# Side-chain recognition between a minibinder and 2-dehydropantoate 2-reductase

A phenylalanine near the N terminus of bacterial 2-dehydropantoate 2-reductase marked the binding site, presenting its aromatic ring from a helix beside an open strand edge. A 72-residue minibinder was modelled against this surface. All structures and outcomes here were computed, so the verdicts describe predicted interface quality and were not tested by experiment.

Target sequence: MPRLAAVAARFERAGLQVECSDAIQRDIWFKLWGNMTMNPVSVLTGATCDRILDDPQVSAFCLAVMDEAKAIGARIGCPIAQSGEARCAVTRQLGVFKTSMLQDAEAGRGPLEIDALVASVREIGQHVGVPTPRIDALLGLVRLHAQTRGLY

Starting binder: MSDLVYVLIEFKDDFDPDVIGIAYLEGDYVYVYYDDGEFKRRIHKSEIKNVVISDPDDPLNPVLLLYDELRR

Computed backbone of the complex, before any changes:
């Protein structure tokens, strides 16, 4: 830890905002859990976050995907205390908001980050024996969607 | 190298995906490597919104190391 603080100080002197973590893998997983659902769903639907979360069937699918990712996190030492419902309520407050992946898709900026956000979570789920039927479906749909548009 | 850290880098441009890896700061740049020592990316500090750092000598979850390999 003293070595880490010394490196943090070097980053700060260079003008960078830096945080120290004793479990960076938890921070990585928490960001994936929040990002891996809304991004690809927004690409598939063309919808802003408010419309995704206000649709009862699409929002239920998002929650089910988030539950699978949360179960994986628990198996790899990355527990998440927040419920998917609470996370979505925060996202809903952004209102008419386009995800970064949707913005990339609309601009023709490929390849979309599907492997990083969705395929990686599925692969980790396979390694730890967590069933991911909704992540599987999400991956197949968004990957094919991007492939047919030259964005994969 | 005593300056190496494991990083999670967030970019000022919200469209730029986060970068993870083993890294050090030299001059105006952060140099990021895969866990096996292969060079991944050089990032100018002006692009960076925030850096989370951790001790590379602490055990990392082997599944998350595989995750980084799958993104290669």
């Amino acid at each position: 830890m003293p070595r880490l603080a010394a490196v943090a100080a070097r980053f700060e002197r260079a003008g960078l905002q830096v945080e120290c973590s004793d479990a960076i893998q938890r921070d990585i997983w928490f960001k994936l859990w929040g990002n891996m659902t809304m991004n690809p769903v927004s690409v598939l639907t063309g919808a802003t976050c408010d419309r995704i979360l206000d649709d009862p069937q699409v929002s239920a699918f998002c929650l089910a995907v988030m539950d699978e990712a949360k179960a994986i996190g628990a198996r790899i030492g990355c527990p998440i205390a927040q419920s998917g419902e609470a996370r979505c309520a925060v996202t809903r407050q952004l209102g008419v908001f386009k995800t970064s992946m949707l913005q990339d898709a609309e601009a023709g900026r490929g390849p979309l980050e599907i492997d990083a956000l969705v395929a990686s979570v599925r692969e980790i789920g396979q390694h730890v024996g967590v069933p991911t039927p909704r992540i599987d479906a999400l991956l197949g749909l968004v990957r094919l969607h991007a492939q047919t548009r030259g964005l994969y | 190298m005593s300056d190496l850290v494991y990083v999670l880098i967030e970019f000022k441009d919200d469209f730029d995906p986060d970068v993870i890896g083993i890294a050090y700061l030299e001059g105006d740049y952060v140099y990021v490597y895969y866990d096996d020592g292969e060079f991944k990316r050089r990032i100018h500090k002006s692009e960076i919104k925030n850096v989370v750092i951790s001790d590379p000598d602490d055990p990392l979850n082997p599944v998350l190391l595989l995750y980084d390999e799958l993104r290669r």

That ring, target Phe11, lay against binder Val5, Leu25 and Val51. The binder's fifth strand paired with the target backbone from Gln17 to Ser21, its first strand crossed target Ile24 and Ile28, and its helix reached target Ile124 and His127. Each variant placed one binder mutation in the current lead, initially the starting design, and was compared with it.

## 1. p.Asn50Lys

The mutation p.Asn50Lys was predicted to be tolerated. On the binder's fifth strand, lysine kept asparagine's contact with target Gln17 and added a salt bridge to Glu19. Exposed ion pairs often barely repay the cost of shedding water, which may explain the tie. The starting design remained the current lead.

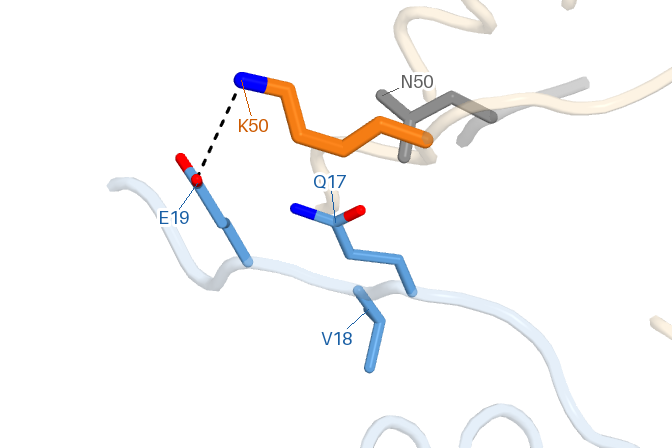
Binder p.Asn50Lys beside target Gln17, Val18 and Glu19, with the old side chain gray, the new one orange and target residues blue. In every panel, a dashed line is a polar contact in that particular model; the description keeps to bonds found in a majority of the models.

## 2. p.Asp14Glu

By the score, p.Asp14Glu made no appreciable difference and was set aside. The loop aspartate had only grazed target Ser100, and the longer glutamate found no stable partner, so little seemed to be at stake. Elsewhere, binder Tyr67 gained a contact with target Ile28.

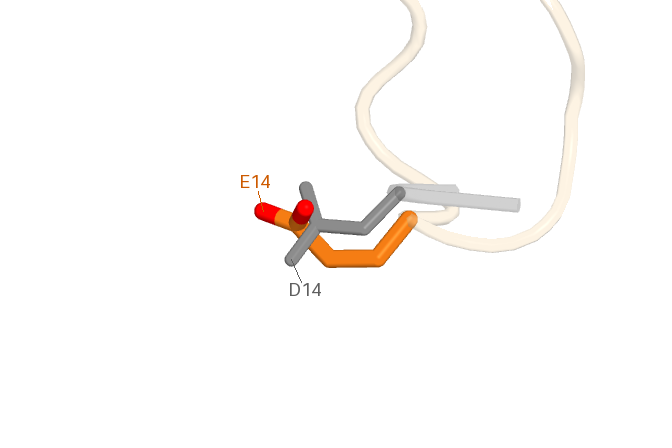
Binder p.Asp14Glu, with the old binder laid onto the new pose and no target residue near enough to draw.

## 3. p.Ile53Thr

The variant p.Ile53Thr was inferior by the score and was dropped. From the fifth strand, isoleucine had filled a pocket of target Leu4, Val7, Ala8, Val18 and Cys20. Threonine kept the backbone pairing with target Glu19 and Ser21 and added a hydrogen bond to the Glu19 backbone, but this apparently could not replace the lost hydrophobic packing.

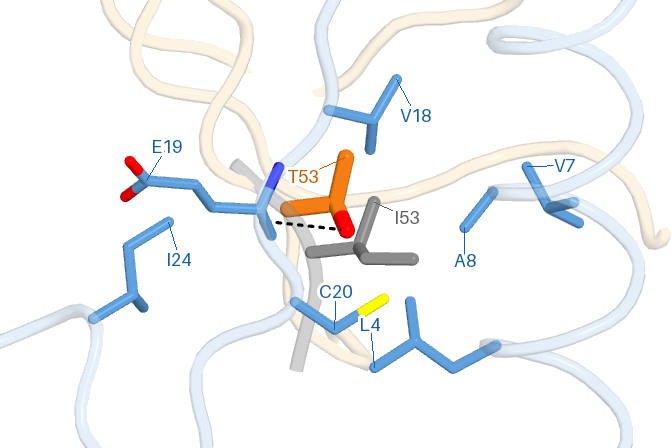
Binder p.Ile53Thr among target Leu4, Val7, Ala8, Val18, Glu19 and Cys20.

## 4. p.Tyr6Arg

The mutation p.Tyr6Arg was predicted to be advantageous, and this variant became the current lead. On the first strand, arginine rested against target Ile24 as tyrosine had, something its methylene chain allows. Binder Leu66 moved from target His127 to Glu123, which binder Leu70 released. These contacts offered no clear reason for the gain.

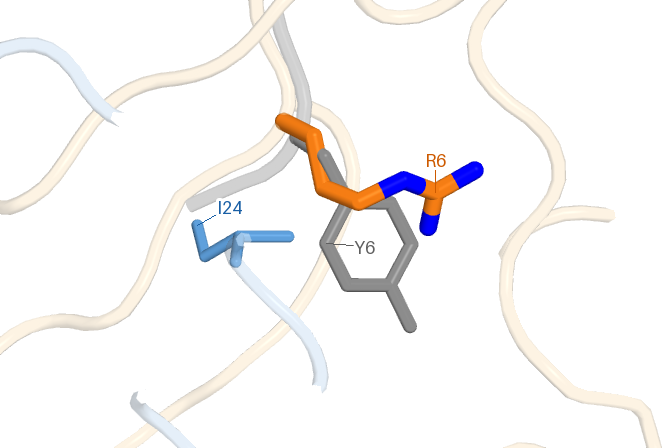
Binder p.Tyr6Arg next to target Ile24.

## 5. p.Asn61Ser

With p.Asn61Ser, the prediction was essentially unchanged, and the current lead stood. The loop asparagine had formed a hydrogen bond to the backbone of target Ile76, whereas the shorter serine only brushed target Gln25. That bond therefore appeared dispensable.

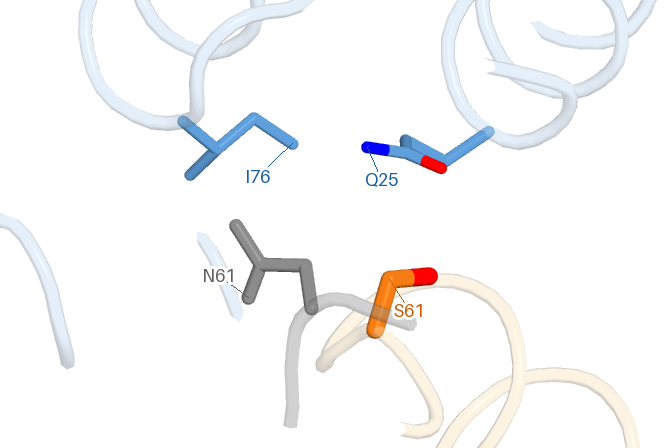
Binder p.Asn61Ser with target Gln25 and Ile76.

## 6. p.Ile53Lys

The mutation p.Ile53Lys was predicted to be severely damaging and was rejected. Isoleucine had combined pocket packing with strand pairing, but the lysine variant could not be placed reliably on the target, so its contacts could not be read. The cost of burying a charge among nonpolar side chains was a plausible cause.

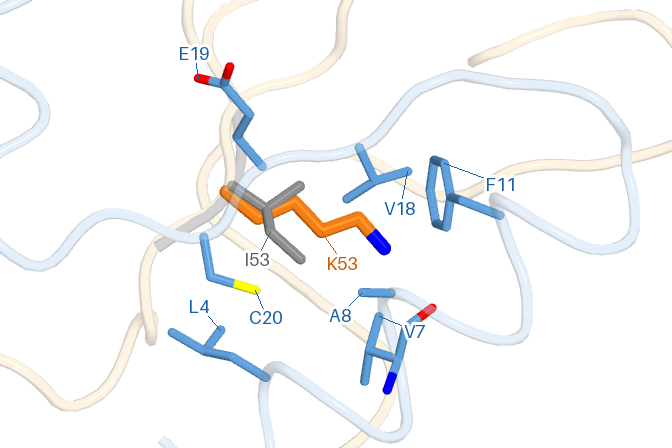
Binder p.Ile53Lys with target Leu4, Val7, Ala8, Phe11, Val18 and Cys20.

## 7. p.Phe15Ser

The variant p.Phe15Ser was superior by the score, and Ser15 joined Arg6 in the current lead. Phenylalanine had leaned on target Gln103, while serine met target Phe97 instead, and binder Leu70 gained target Ala116. A small polar residue may have let this loop settle more comfortably against the target.

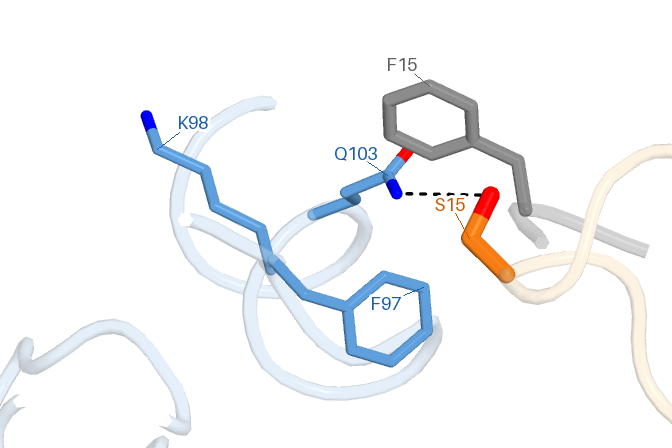
Binder p.Phe15Ser near target Phe97, Lys98 and Gln103, with the old binder laid onto the new pose.

## 8. p.Ser54Phe

By the score, p.Ser54Phe was far inferior, so serine stayed. This fifth-strand residue had touched target Ile24, and phenylalanine reached Ser21 and Ala23 as well. However, binder Leu8 and Val52 both lost their hold on target Ile24. Despite new contacts elsewhere, the ring seemed to wedge apart an existing fit.

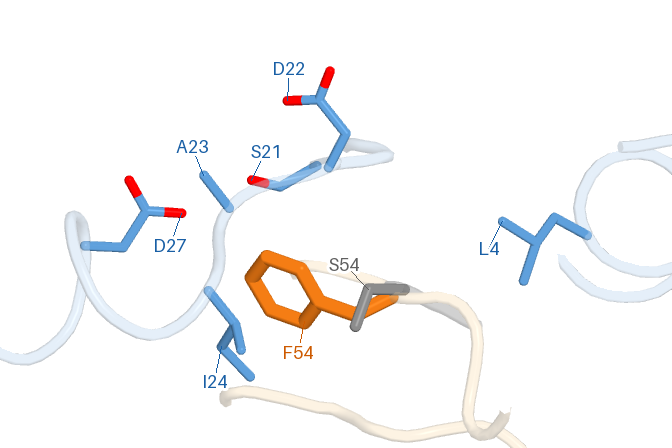
Binder p.Ser54Phe beside target Leu4, Ser21, Asp22, Ala23, Ile24 and Asp27.

## 9. p.Ile53Ser

Heavy damage was predicted for p.Ile53Ser, which was discarded. Like threonine, serine preserved the strand pairing and bonded to the backbone of target Glu19, but gave up isoleucine's pocket contacts. Binder Val51 also parted from target Phe11. The result suggested that the paired strand needed nonpolar bulk here to support it.

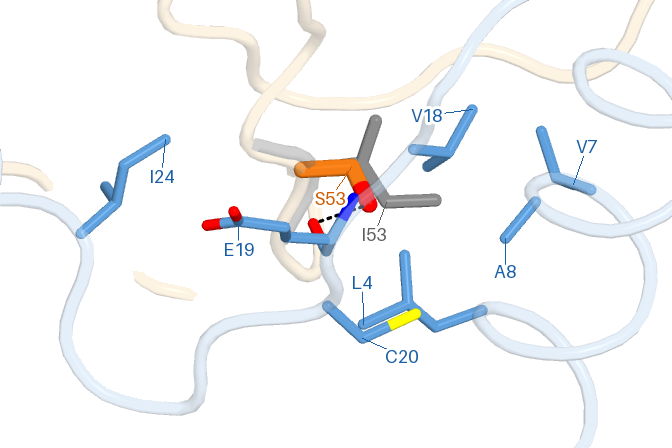
Binder p.Ile53Ser among target Leu4, Val7, Ala8, Val18, Glu19 and Cys20.

## 10. p.Val5Leu

The mutation p.Val5Leu was predicted to be damaging and was not kept. Both side chains reached target Val7 and Phe11 from the first strand. With leucine, however, binder Val51 lost target Phe11 and binder Ile53 lost target Val7. The extra carbon probably crowded neighbours that shared the same hydrophobic patch.

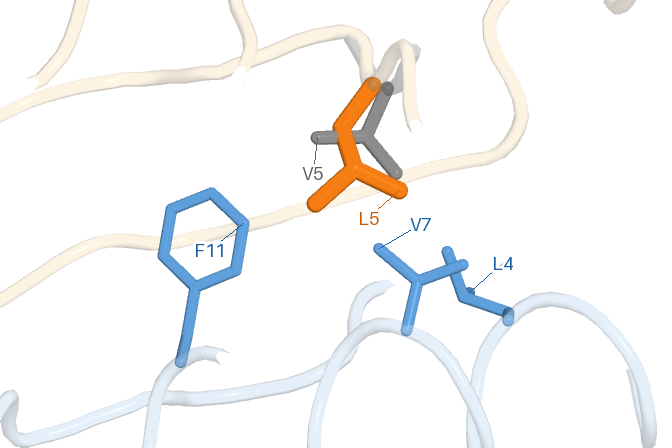
Binder p.Val5Leu facing target Leu4, Val7 and Phe11.

## 11. p.Pro56Asn

The variant p.Pro56Asn scored level with the current lead and did not replace it. Either loop residue made only glancing contact with target Arg3. Binder Ser54 gained a hydrogen bond to the target Ser21 backbone, while binder Val5 left target Phe11 and binder Asn61 lost its bond to target Gln25. These shifts may have cancelled out.

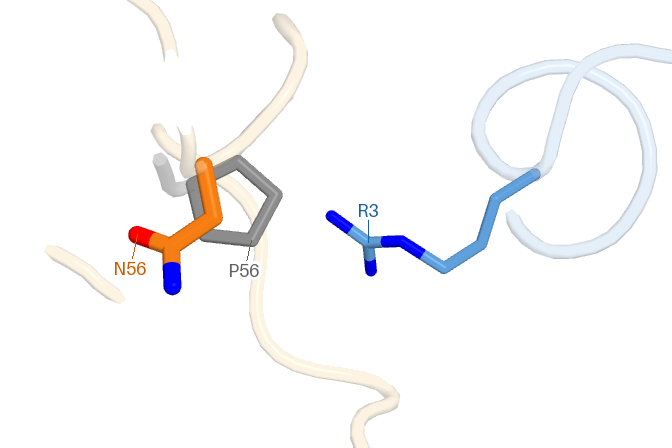
Binder p.Pro56Asn near target Arg3.

## 12. p.Asn61Phe

The mutation p.Asn61Phe was predicted to be tolerated, though it was not carried forward. Phenylalanine exchanged hydrogen bonds with target Gln25 and Ile76 for packing against Ile76. Together with the serine variant, this suggested a loop position with little preference for size or polarity.

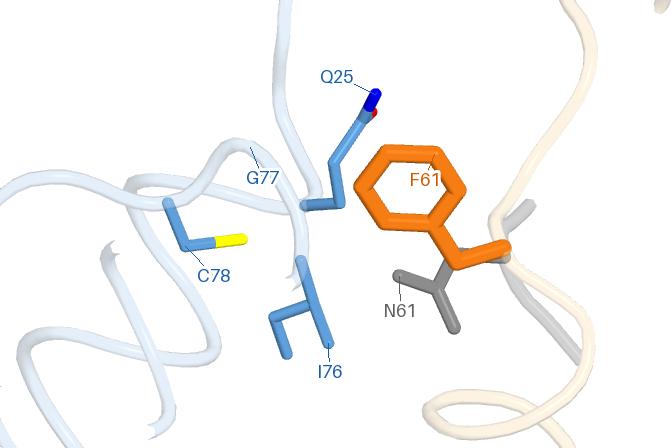
Binder p.Asn61Phe with target Gln25, Ile76, Gly77 and Cys78.

## 13. p.Val30Tyr

The variant p.Val30Tyr was markedly inferior by the score and was rejected. Valine on the third strand had scarcely reached target Phe11 and Leu16, and tyrosine pressed against both. Binder Val51 lost target Phe11, while binder Ile53 traded target Val7 for Phe11. The ring probably disturbed an already well-filled cluster.

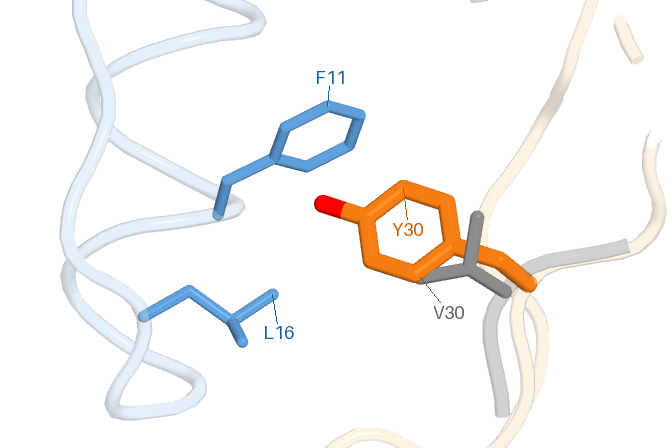
Binder p.Val30Tyr beside target Phe11 and Leu16.

## 14. p.Arg6Pro

A damaging effect was predicted for p.Arg6Pro, and arginine was retained. Proline kept only a trace of the contact with target Ile24, binder Val5 lost target Phe11, and contacts around the binder helix rearranged. Proline lacks a backbone amide hydrogen and may have distorted the first strand.

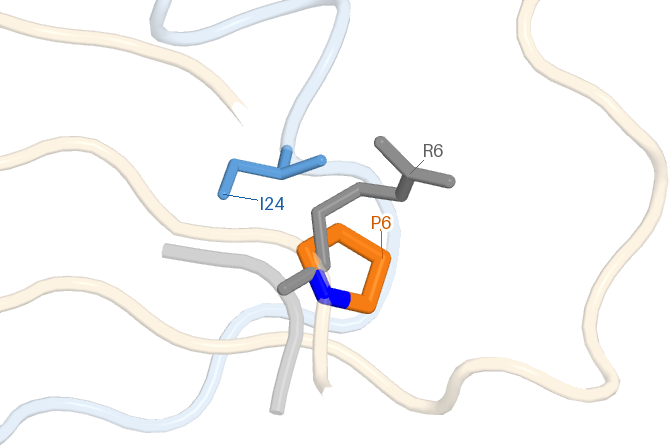
Binder p.Arg6Pro next to target Ile24.

## 15. p.Val63Leu

By the score, p.Val63Leu was superior, and it entered the current lead alongside Arg6 and Ser15. Valine on the binder helix had touched target Ile124, and leucine extended to His127 too. Binder Leu64 and Leu66 gained target Ile76 and Ser120, respectively, although binder Asp3 left target Val7. The longer side chain plausibly seated the helix more fully.

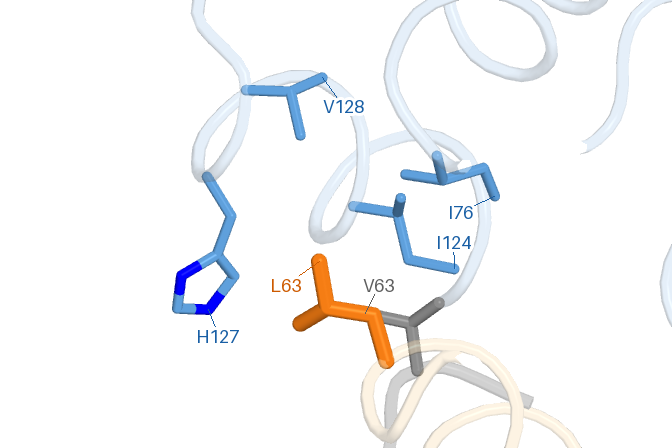
Binder p.Val63Leu among target Ile76, Ile124, His127 and Val128.

## 16. p.Ser54Lys

The mutation p.Ser54Lys was predicted to be strongly damaging and was dropped. Lysine kept serine's contact with target Ile24 and added a hydrogen bond to Gln25, so the contacts alone did not explain the loss. Since phenylalanine had also fared badly, limited room was a reasonable inference.

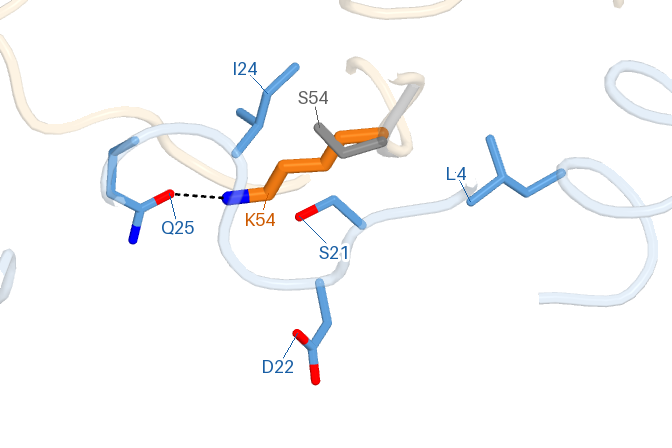
Binder p.Ser54Lys beside target Leu4, Ser21, Asp22, Ile24 and Gln25.

## 17. p.Ile48Val

The variant p.Ile48Val was neutral by the score, leaving the current lead in place. Valine preserved this loop's contact with target Leu16, and binder Asp3 gained packing against target Arg10. Isoleucine's additional carbon apparently contributed little.

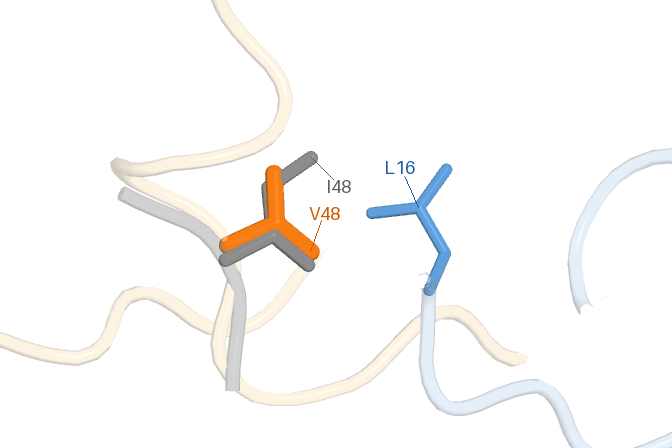
Binder p.Ile48Val next to target Leu16.

## 18. p.Leu4His

The mutation p.Leu4His was predicted to be tolerated but was not adopted. The backbone of binder Leu4, in a loop, had hydrogen-bonded to target Arg3, whereas histidine held no lasting contact. Binder Val5 meanwhile gained the target's own Leu4, perhaps offsetting that loss.

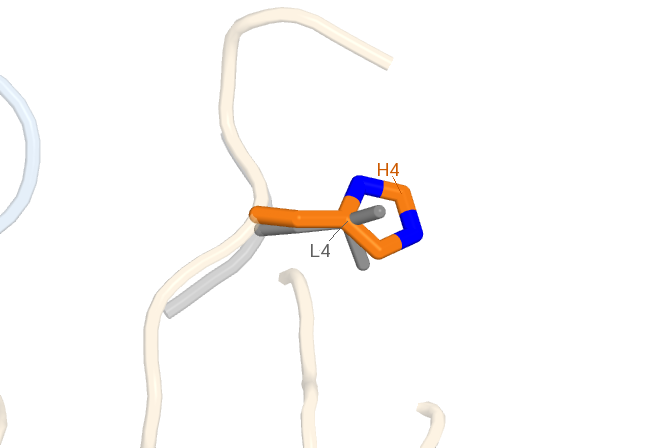
Binder p.Leu4His, with no target residue close enough to draw.

## 19. p.Leu8Glu

The variant p.Leu8Glu scored as inferior and was discarded. Leucine on the first strand had covered target Ile24, Asp27 and Ile28. Glutamate kept both isoleucines and reached target Lys31 without forming a salt bridge, while binder Glu10 lost its packing on that lysine and the binder helix shed contacts. A carboxylate probably suited this largely nonpolar patch poorly.

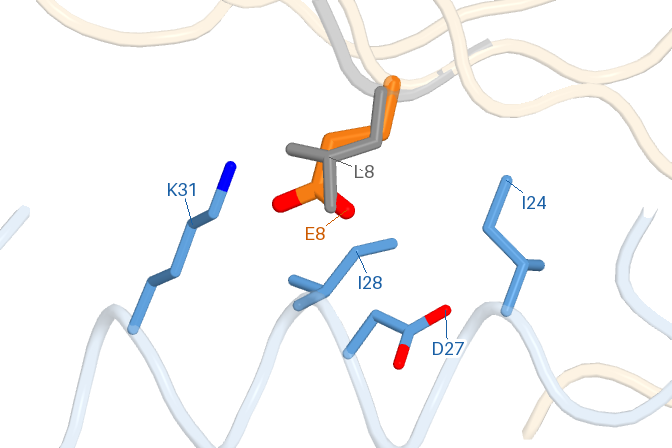
Binder p.Leu8Glu among target Ile24, Asp27, Ile28 and Lys31.

## The resulting design

The best design carried p.Tyr6Arg + p.Phe15Ser + p.Val63Leu. It was far superior to the start by the score, and its interface was predicted with confidence.

Final binder: MSDLVRVLIEFKDDSDPDVIGIAYLEGDYVYVYYDDGEFKRRIHKSEIKNVVISDPDDPLNPLLLLYDELRR

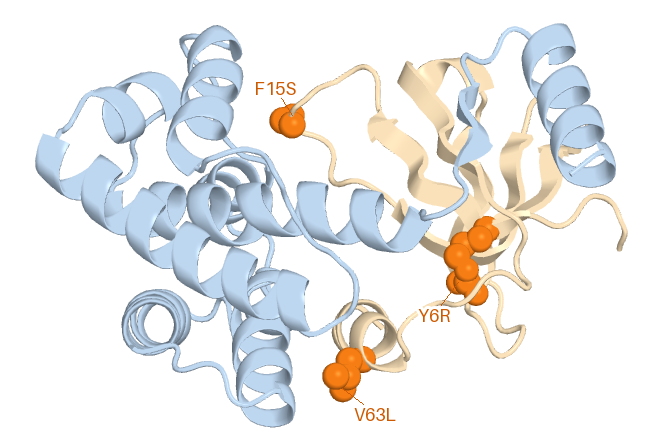
The whole final complex, with the target pale blue, the binder pale orange and side chains that differ from the start as orange spheres.

## What the target asked of a binder

The predictions favored a binder strand paired with the target's strand edge through Val51 and Ile53, with the hydrophobic side chain of Ile53 filling the adjacent pocket. Around it, they preferred compact binder residues: valine at positions 5 and 30, near target Phe11, and serine at 54. Nonpolar Leu8 suited target Ile24 and Ile28. Salt bridges from binder Asp3, Glu10, Asp55 and Arg71 bordered the final interface, although no variant tested them directly.

The predictions also favored arginine at binder position 6, a small polar serine at 15 and the reach of leucine at 63, toward target Ile124 and His127. Binder positions 4, 14, 48, 50, 56 and 61 accepted the substitutions tried without benefit.

The changes to avoid in the binder were polar or charged residues at 53, an acid at 8, proline at 6 and added bulk at 5, 30 or 54. A larger side chain often made new contacts while its neighbours lost theirs, and the predictions favored keeping that shared packing intact.